# Tuning a minibinder against a phosphatase-like protein

The target is a dual specificity phosphatase-like protein from Stella, or possibly one domain of it. Its site is made largely of loops, with a few helical positions, and mixes greasy patches with charges of both signs. The binder is a helical protein of 88 residues.

Target sequence: MALAPYTITALALPERPGIIGLAPVPGRVDLDADIAIIRSWGAATVVTLQPQDELDWLGIGHLGRAVVAAGLEWHHLPILDLRAPDALFEQSWEAVATAVLARLDRGERVMVHCRGGFGRTGTVAARLLVLRGLAPAAAIALVRHTRPGSIETDDQERYILALGN

Starting binder: MVTEEEFEEFVQTPEFQEVAETGDSKKIFKAIRDFVFKDALKRLGIPPDPNLSVDDLYLSNPAFKNNPELLLENDDLAQYFFEKYLNQ

Modelled complex:
Amino acid sequence: MALAPYTITALALPERPGIIGLAPVPGRVDLDADIAIIRSWGAATVVTLQPQDELDWLGIGHLGRAVVAAGLEWHHLPILDLRAPDALFEQSWEAVATAVLARLDRGERVMVHCRGGFGRTGTVAARLLVLRGLAPAAAIALVRHTRPGSIETDDQERYILALGN
Amino acid sequence: MVTEEEFEEFVQTPEFQEVAETGDSKKIFKAIRDFVFKDALKRLGIPPDPNLSVDDLYLSNPAFKNNPELLLENDDLAQYFFEKYLNQ
Repeated sequence: MALAPYTITALALPERPGIIGLAPVPGRVDLDADIAIIRSWGAATVVTLQPQDELDWLGIGHLGRAVVAAGLEWHHLPILDLRAPDALFEQSWEAVATAVLARLDRGERVMVHCRGGFGRTGTVAARLLVLRGLAPAAAIALVRHTRPGSIETDDQERYILALGN
Repeated sequence: MVTEEEFEEFVQTPEFQEVAETGDSKKIFKAIRDFVFKDALKRLGIPPDPNLSVDDLYLSNPAFKNNPELLLENDDLAQYFFEKYLNQ
């Protein structure tokens, strides 16, 4: 089977400007072409959730540099594959979330991605929705309605549900 | 790699139907991913391990570690079948 076309799924924040893009990793075939798609979709900001060693292994360790060279803001917020965010993620979360939410509040588009664009991506998207007023269960439901299969593991789901306690 | 015909047979199995009846898109996607990667492991001659998940087996396997395009192709195949299932 051929690789799927590079497609960004739009998640609108309820009653707020700004759109979160949910996508797989750019550069599975052609990184420059995929970044052009990200730009033409209208993203000003890209958040990469894959650790550097995962990007290196995929042959796209220069992803952040390429995003910045294309004139986009780049944030690197690693989450281990199939895992919930960990203590290292939490150390960076407040600063990255503050920057991302400011962009969304201004009506900008922010693209969030991991390898497949489902588990780690959906988890971060849901957390951003919780920060903008959704109950955790409602955030999960909206993300899954928008991109079915999002938030792939029980640990990722529990991570979001715990935000309401 | 899993064919269209093999996937259509898989979705008719009692095991998949039980998962599909939950209506839980997370579980449905996981079942489809597991099917795709179990087939890839089988074609590579890698036996199931009762102490490891399908994810653990393929993520630790040298064939996938040394050939990341194999992982990406099967990720896309699983997504393709999931989207096809949802649109039927």

All structures and binding effects here come from computation, with nothing measured. Mutations are always in the binder, and each variant is compared with the incumbent, the best design so far.

## 1. R33->H/P68->M

Q: R33 forms a salt bridge with target E152 and lies near target R115, while P68 rests on target W57 and L58. What does replacing both do?

A: The pair is predicted to diminish binding sharply, and no reliable complex emerges. Histidine is shorter than arginine and mostly neutral, and methionine lacks proline's rigidity, so either could be responsible.

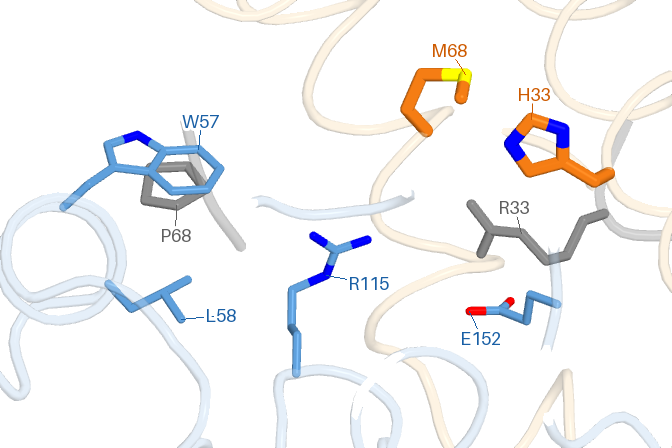
R33->H/P68->M overlaid on the starting pose near target W57, L58, R115 and E152, with old side chains gray, new ones orange and target residues blue. Throughout, dashed lines are the polar contacts of just the one model drawn; the text counts only contacts that most of the models share.

## 2. L72->F

Q: In helix 5, L72 touches target R28, L58 and R115. How does phenylalanine compare?

A: It is expected to enhance affinity, and the variant becomes the incumbent. F72 keeps those neighbours and also reaches target L3 and V25, suggesting that the ring fills a hollow that leucine leaves partly empty.

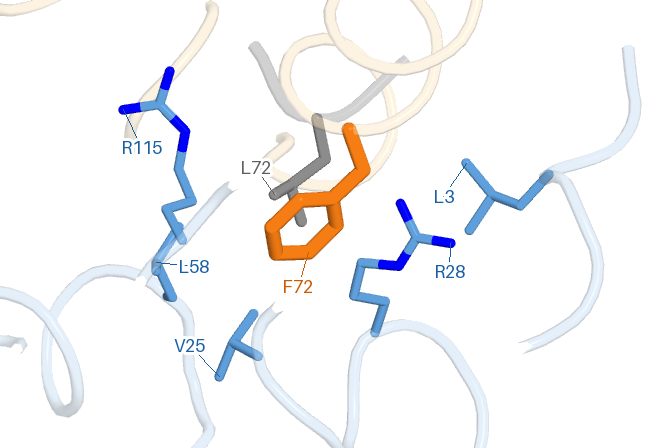
L72->F with target L3, V25, R28, L58 and R115.

## 3. F64->Y

Q: Loop residue F64 only grazes target W57. What does an added hydroxyl do?

A: This mutation is predicted to diminish binding. Y64 grazes the same tryptophan, and binder F29 loses contact with target F118. The local contacts offer no clear explanation.

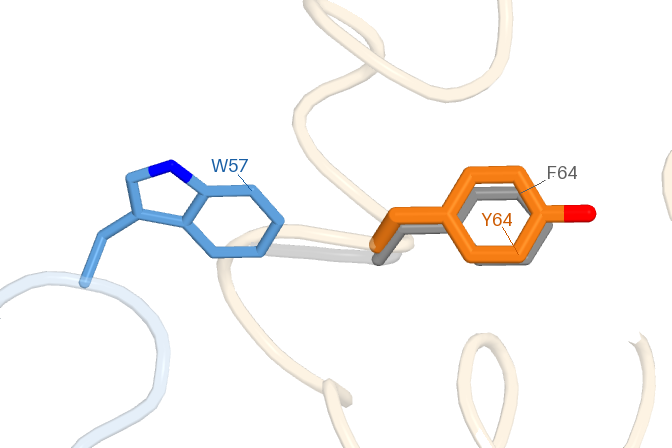
F64->Y beside target W57.

## 4. K26->Y/K65->Q

Q: K26, in helix 3, forms salt bridges with target D154 and E157, and loop residue K65 leans on target W57. What if both become neutral?

A: Expected affinity is greatly reduced. Q65 still touches target W57, while Y26 hydrogen-bonds to target D154 and the E152 backbone. Those bonds may be a poor trade for the salt bridges, though the two mutations cannot be separated here.

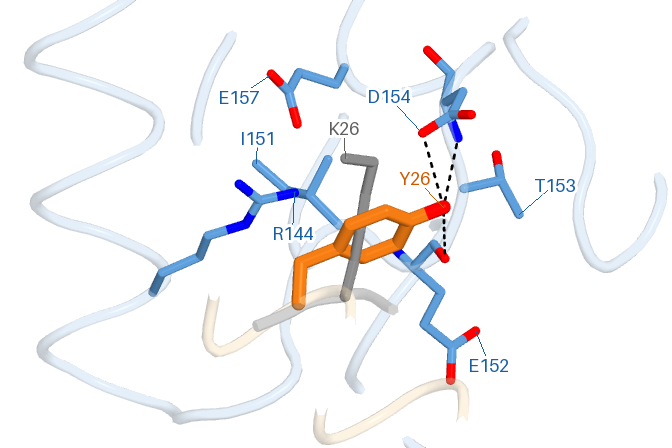
K26->Y with target R144, E152, D154 and E157.

## 5. D55->L/L71->F

Q: D55, in helix 4, contacts target L82, and L71, in helix 5, contacts target W57 and R115. How do leucine and phenylalanine fare there?

A: Together they are predicted to diminish binding severely, leaving the binder's placement uncertain. The ring might crowd its neighbours, or the aspartate might have a role beyond its target contact.

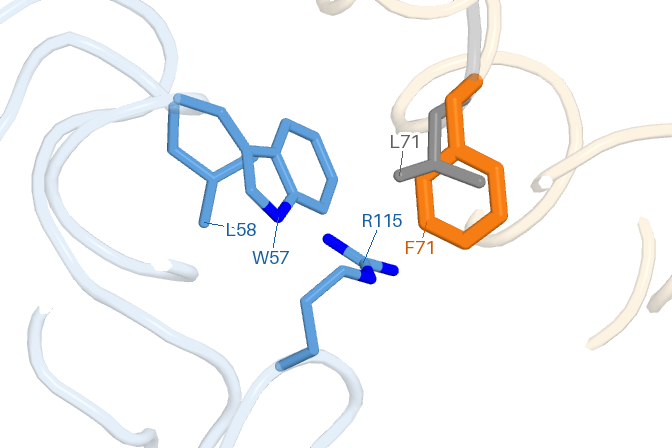
L71->F with target W57, L58 and R115.

## 6. R33->W

Q: In the incumbent, R33 still pairs with target E152. What does tryptophan do in its place?

A: This single mutation is expected to reduce affinity drastically, and it yields no dependable pose. As with histidine, a ring replaces a long, positive side chain, so lost charge, awkward shape or both may be the cause.

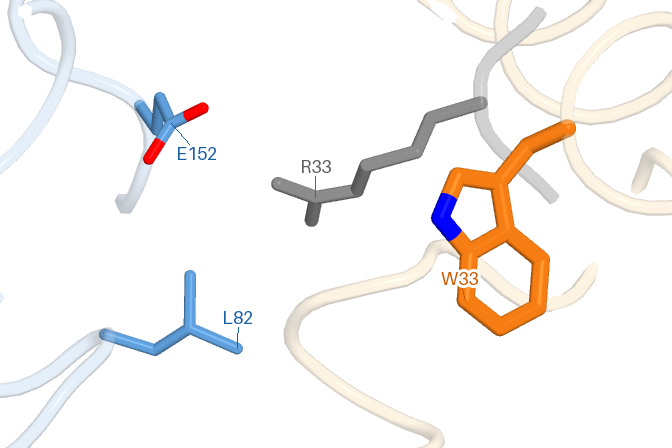
R33->W with target L82 and E152.

## 7. D76->Y

Q: D76, in helix 5, forms a salt bridge with target R28 and a hydrogen bond to the target A4 backbone. What happens with tyrosine?

A: Predicted binding is much diminished. Y76 bonds to the backbone of target A2 and A4 and lies against L3 and R28. The extra contacts apparently cannot replace a negative charge beside that arginine.

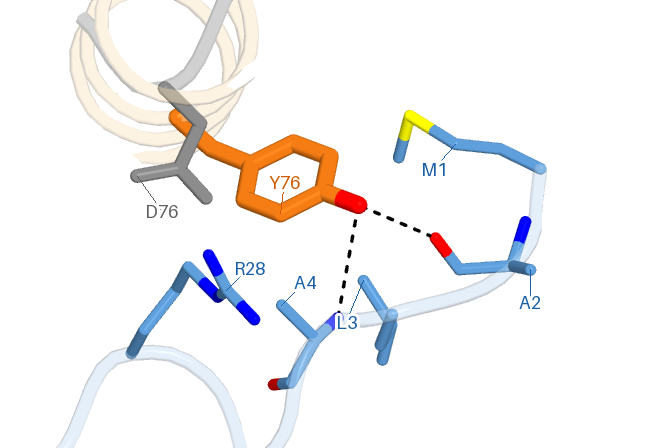
D76->Y with target A2, L3, A4 and R28.

## 8. R33->E/F82->M

Q: R33 pairs with target E152, and F82, in helix 5, covers target P148 and G149. What follows from glutamate and methionine?

A: The variant is expected to reduce affinity steeply, with no trustworthy binding arrangement. E33 would probably repel target E152, in keeping with the earlier losses at position 33, but removing the F82 ring may also contribute.

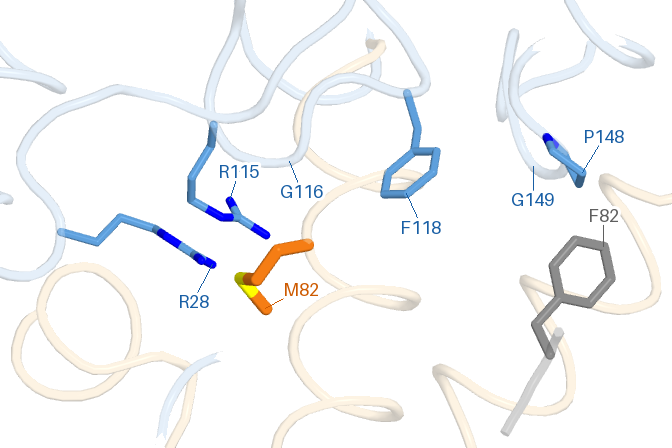
F82->M overlaid on the incumbent's pose near target F118, P148 and G149.

## 9. D55->M/F82->K

Q: D55 sits against target L82, and F82 against target P148 and G149. How does the interface respond to two long, flexible side chains?

A: The model predicts diminished binding. M55 only brushes target L82 and R115, while K82 leaves the proline and glycine and scarcely reaches target E152. A flat ring may suit that loop better, although both positions lose packing.

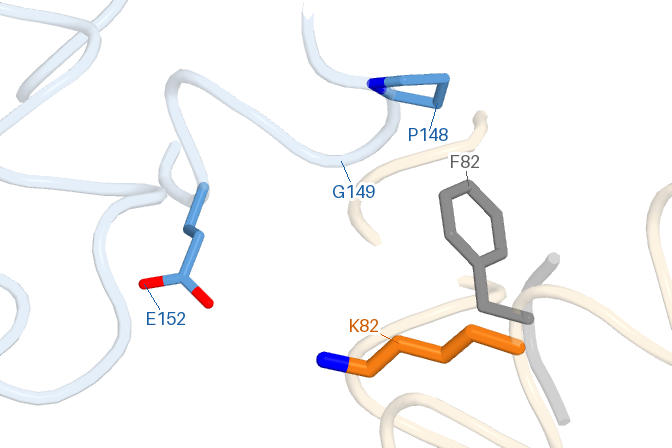
F82->K with target P148, G149 and E152.

## 10. F29->K/F37->W

Q: In helix 3, F29 touches target F118, G149 and E152, while F37 has no consistent partner. What do lysine and tryptophan bring?

A: They are predicted to boost binding, and both enter the incumbent. K29 hydrogen-bonds to the target G149 backbone and takes over the E152 salt bridge from binder R33. W37 just skims target R115, and binder Q79 gains a bond to the target P148 backbone. Lysine plausibly suits this acidic spot, but neither mutation is tested alone.

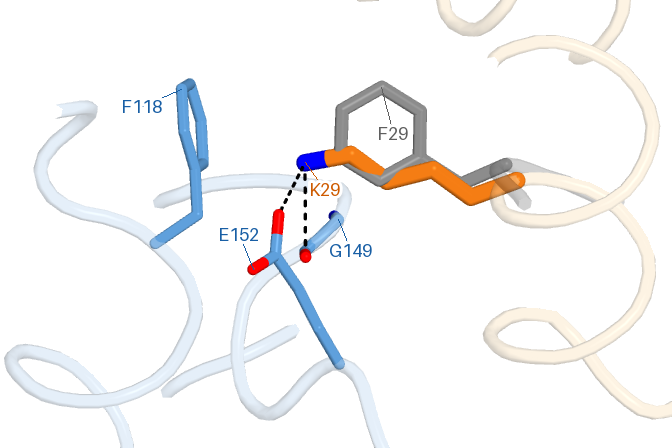
F29->K with target F118, G149 and E152.

## 11. K65->R

Q: K65 lies against target W57. Does arginine behave differently?

A: Expected affinity is essentially unchanged, so K65 stays. R65 makes the same contact, probably because either long, positive side chain can lie along the tryptophan.

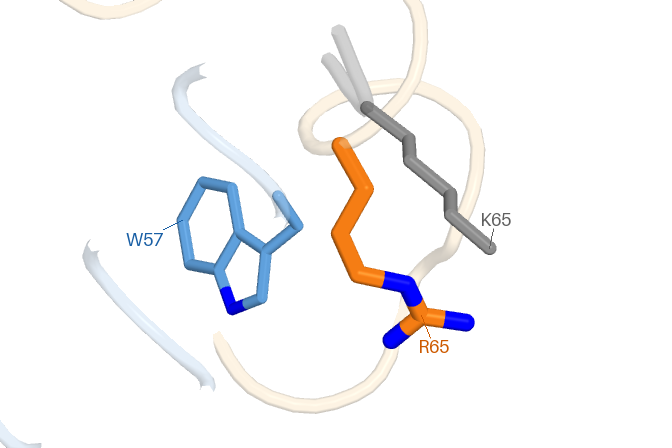
K65->R beside target W57.

## 12. K26->R/F72->K

Q: K26 bridges to target D154 and E157, and F72 nestles among target L3, V25, R28, L58 and R115. What do arginine and lysine do here?

A: Binding is predicted to diminish dramatically, and the complex cannot be modelled with confidence. R26 preserves the charge, whereas K72 would put a positive group among greasy residues and arginines. That makes K72 the likelier cause, though it is not isolated.

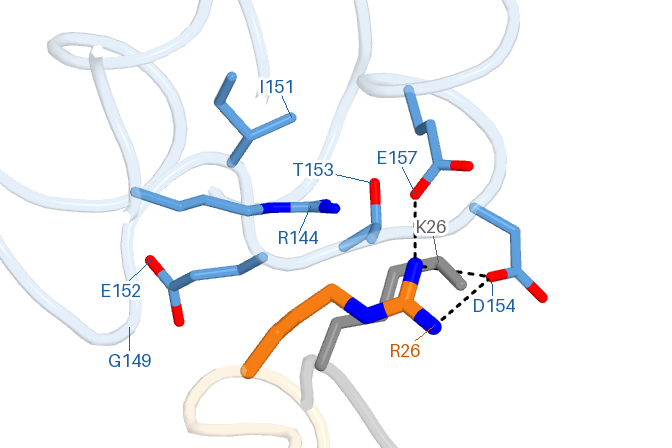
K26->R with target R144, E152, D154 and E157.

## 13. K65->D/E83->W

Q: K65 contacts target W57, and E83, in helix 5, lightly touches target P148. What is the effect of aspartate and tryptophan?

A: The combination is expected to reduce affinity. D65 keeps its contact and adds a hydrogen bond to target W57, while W83 finds no lasting partner. These contacts leave the decline unexplained.

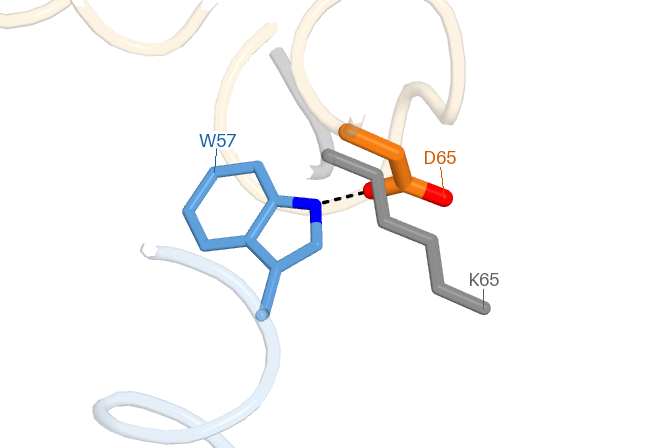
K65->D beside target W57.

## 14. K26->F

Q: Besides its salt bridges to target D154 and E157, K26 packs along target E152 and T153. How does phenylalanine compare?

A: It is predicted to diminish binding. F26 lies against target R144, E152, T153 and D154 but, like tyrosine, forms no salt bridges. With only one mutation involved, this is better evidence that the acidic patch prefers a positive charge.

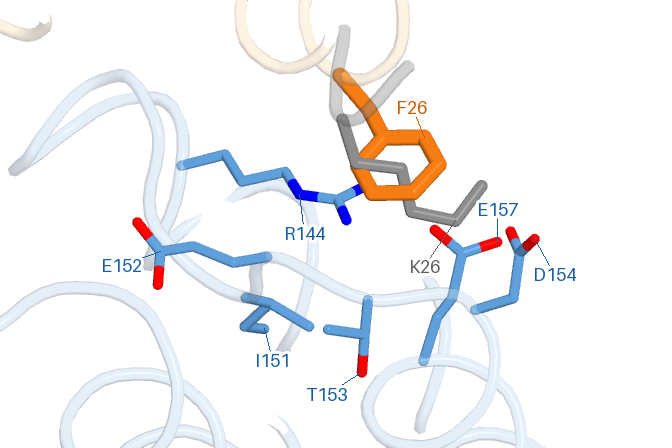
K26->F with target R144, E152, T153, D154 and E157.

## 15. L70->Y/L86->N

Q: In helix 5, L70 has no regular target contact, and L86 only brushes target P148. What comes of tyrosine and asparagine?

A: The pair is expected to enhance affinity and joins the incumbent. Neither new residue holds a contact with the target, but binder R33 regains its salt bridge with target E152. The benefit may be indirect, and its origin is unclear.

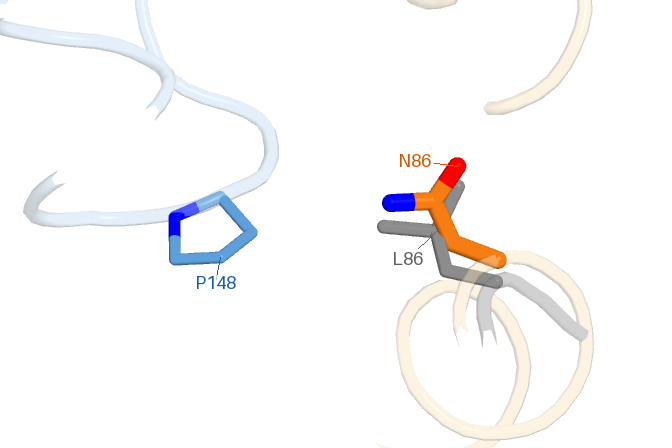
L86->N near target P148.

## 16. D76->E/Q79->E

Q: D76 engages target R28 and A4, while Q79 rests on target F118 and bonds to the P148 backbone. What happens with glutamate at both?

A: A large reduction in affinity is predicted. E76 retains both interactions, but E79 loses the backbone bond and brings a negative charge near target E152. Binder F82 also comes off target P148. Repulsion at 79 is a plausible cause, though the longer side chain at 76 could contribute.

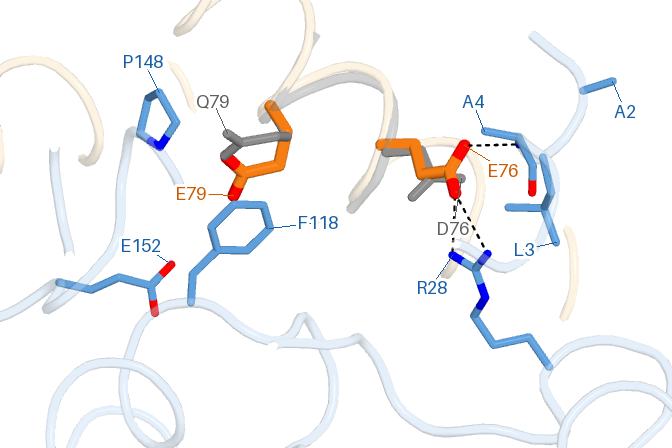
D76->E/Q79->E with target A4, R28, F118, P148 and E152.

## What this target wants

The best design is variant 15, carrying F29->K/F37->W/L70->Y/F72 in place of L72, and L86->N. It is predicted to bind far better than the start, with a confidently modelled interface.

Final binder: MVTEEEFEEFVQTPEFQEVAETGDSKKIKKAIRDFVWKDALKRLGIPPDPNLSVDDLYLSNPAFKNNPEYLFENDDLAQYFFEKYNNQ

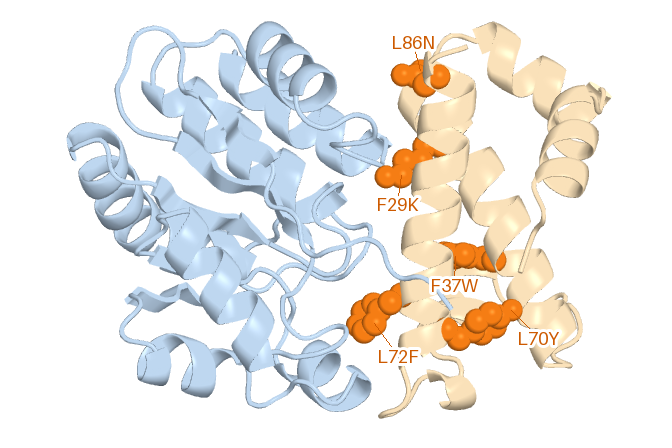
The final complex, with the target pale blue, the binder pale orange and side chains that differ from the start as orange spheres.

On helix 3, the predictions favor positive side chains: K26 facing target D154 and E157, and K29 and R33 facing target E152. On helix 5, they favor an aromatic ring at 72, in the hollow lined by target L3, V25 and L58, and aspartate at 76 against target R28. Binder D75 pairs with target R115 but was never varied.

More tentatively, since they changed only alongside other positions, the predictions favor keeping a neutral hydrogen-bond donor at 79 and a flat ring at 82 against the target's P148 loop. Beside target W57, position 65 accepts lysine or arginine, while 64 does better as phenylalanine than tyrosine.

The main thing to avoid is trading the salt bridges at 26, 33 or 76 for aromatic bulk. Negative charge near target E152 and positive charge at binder position 72 also look unfavorable in the models.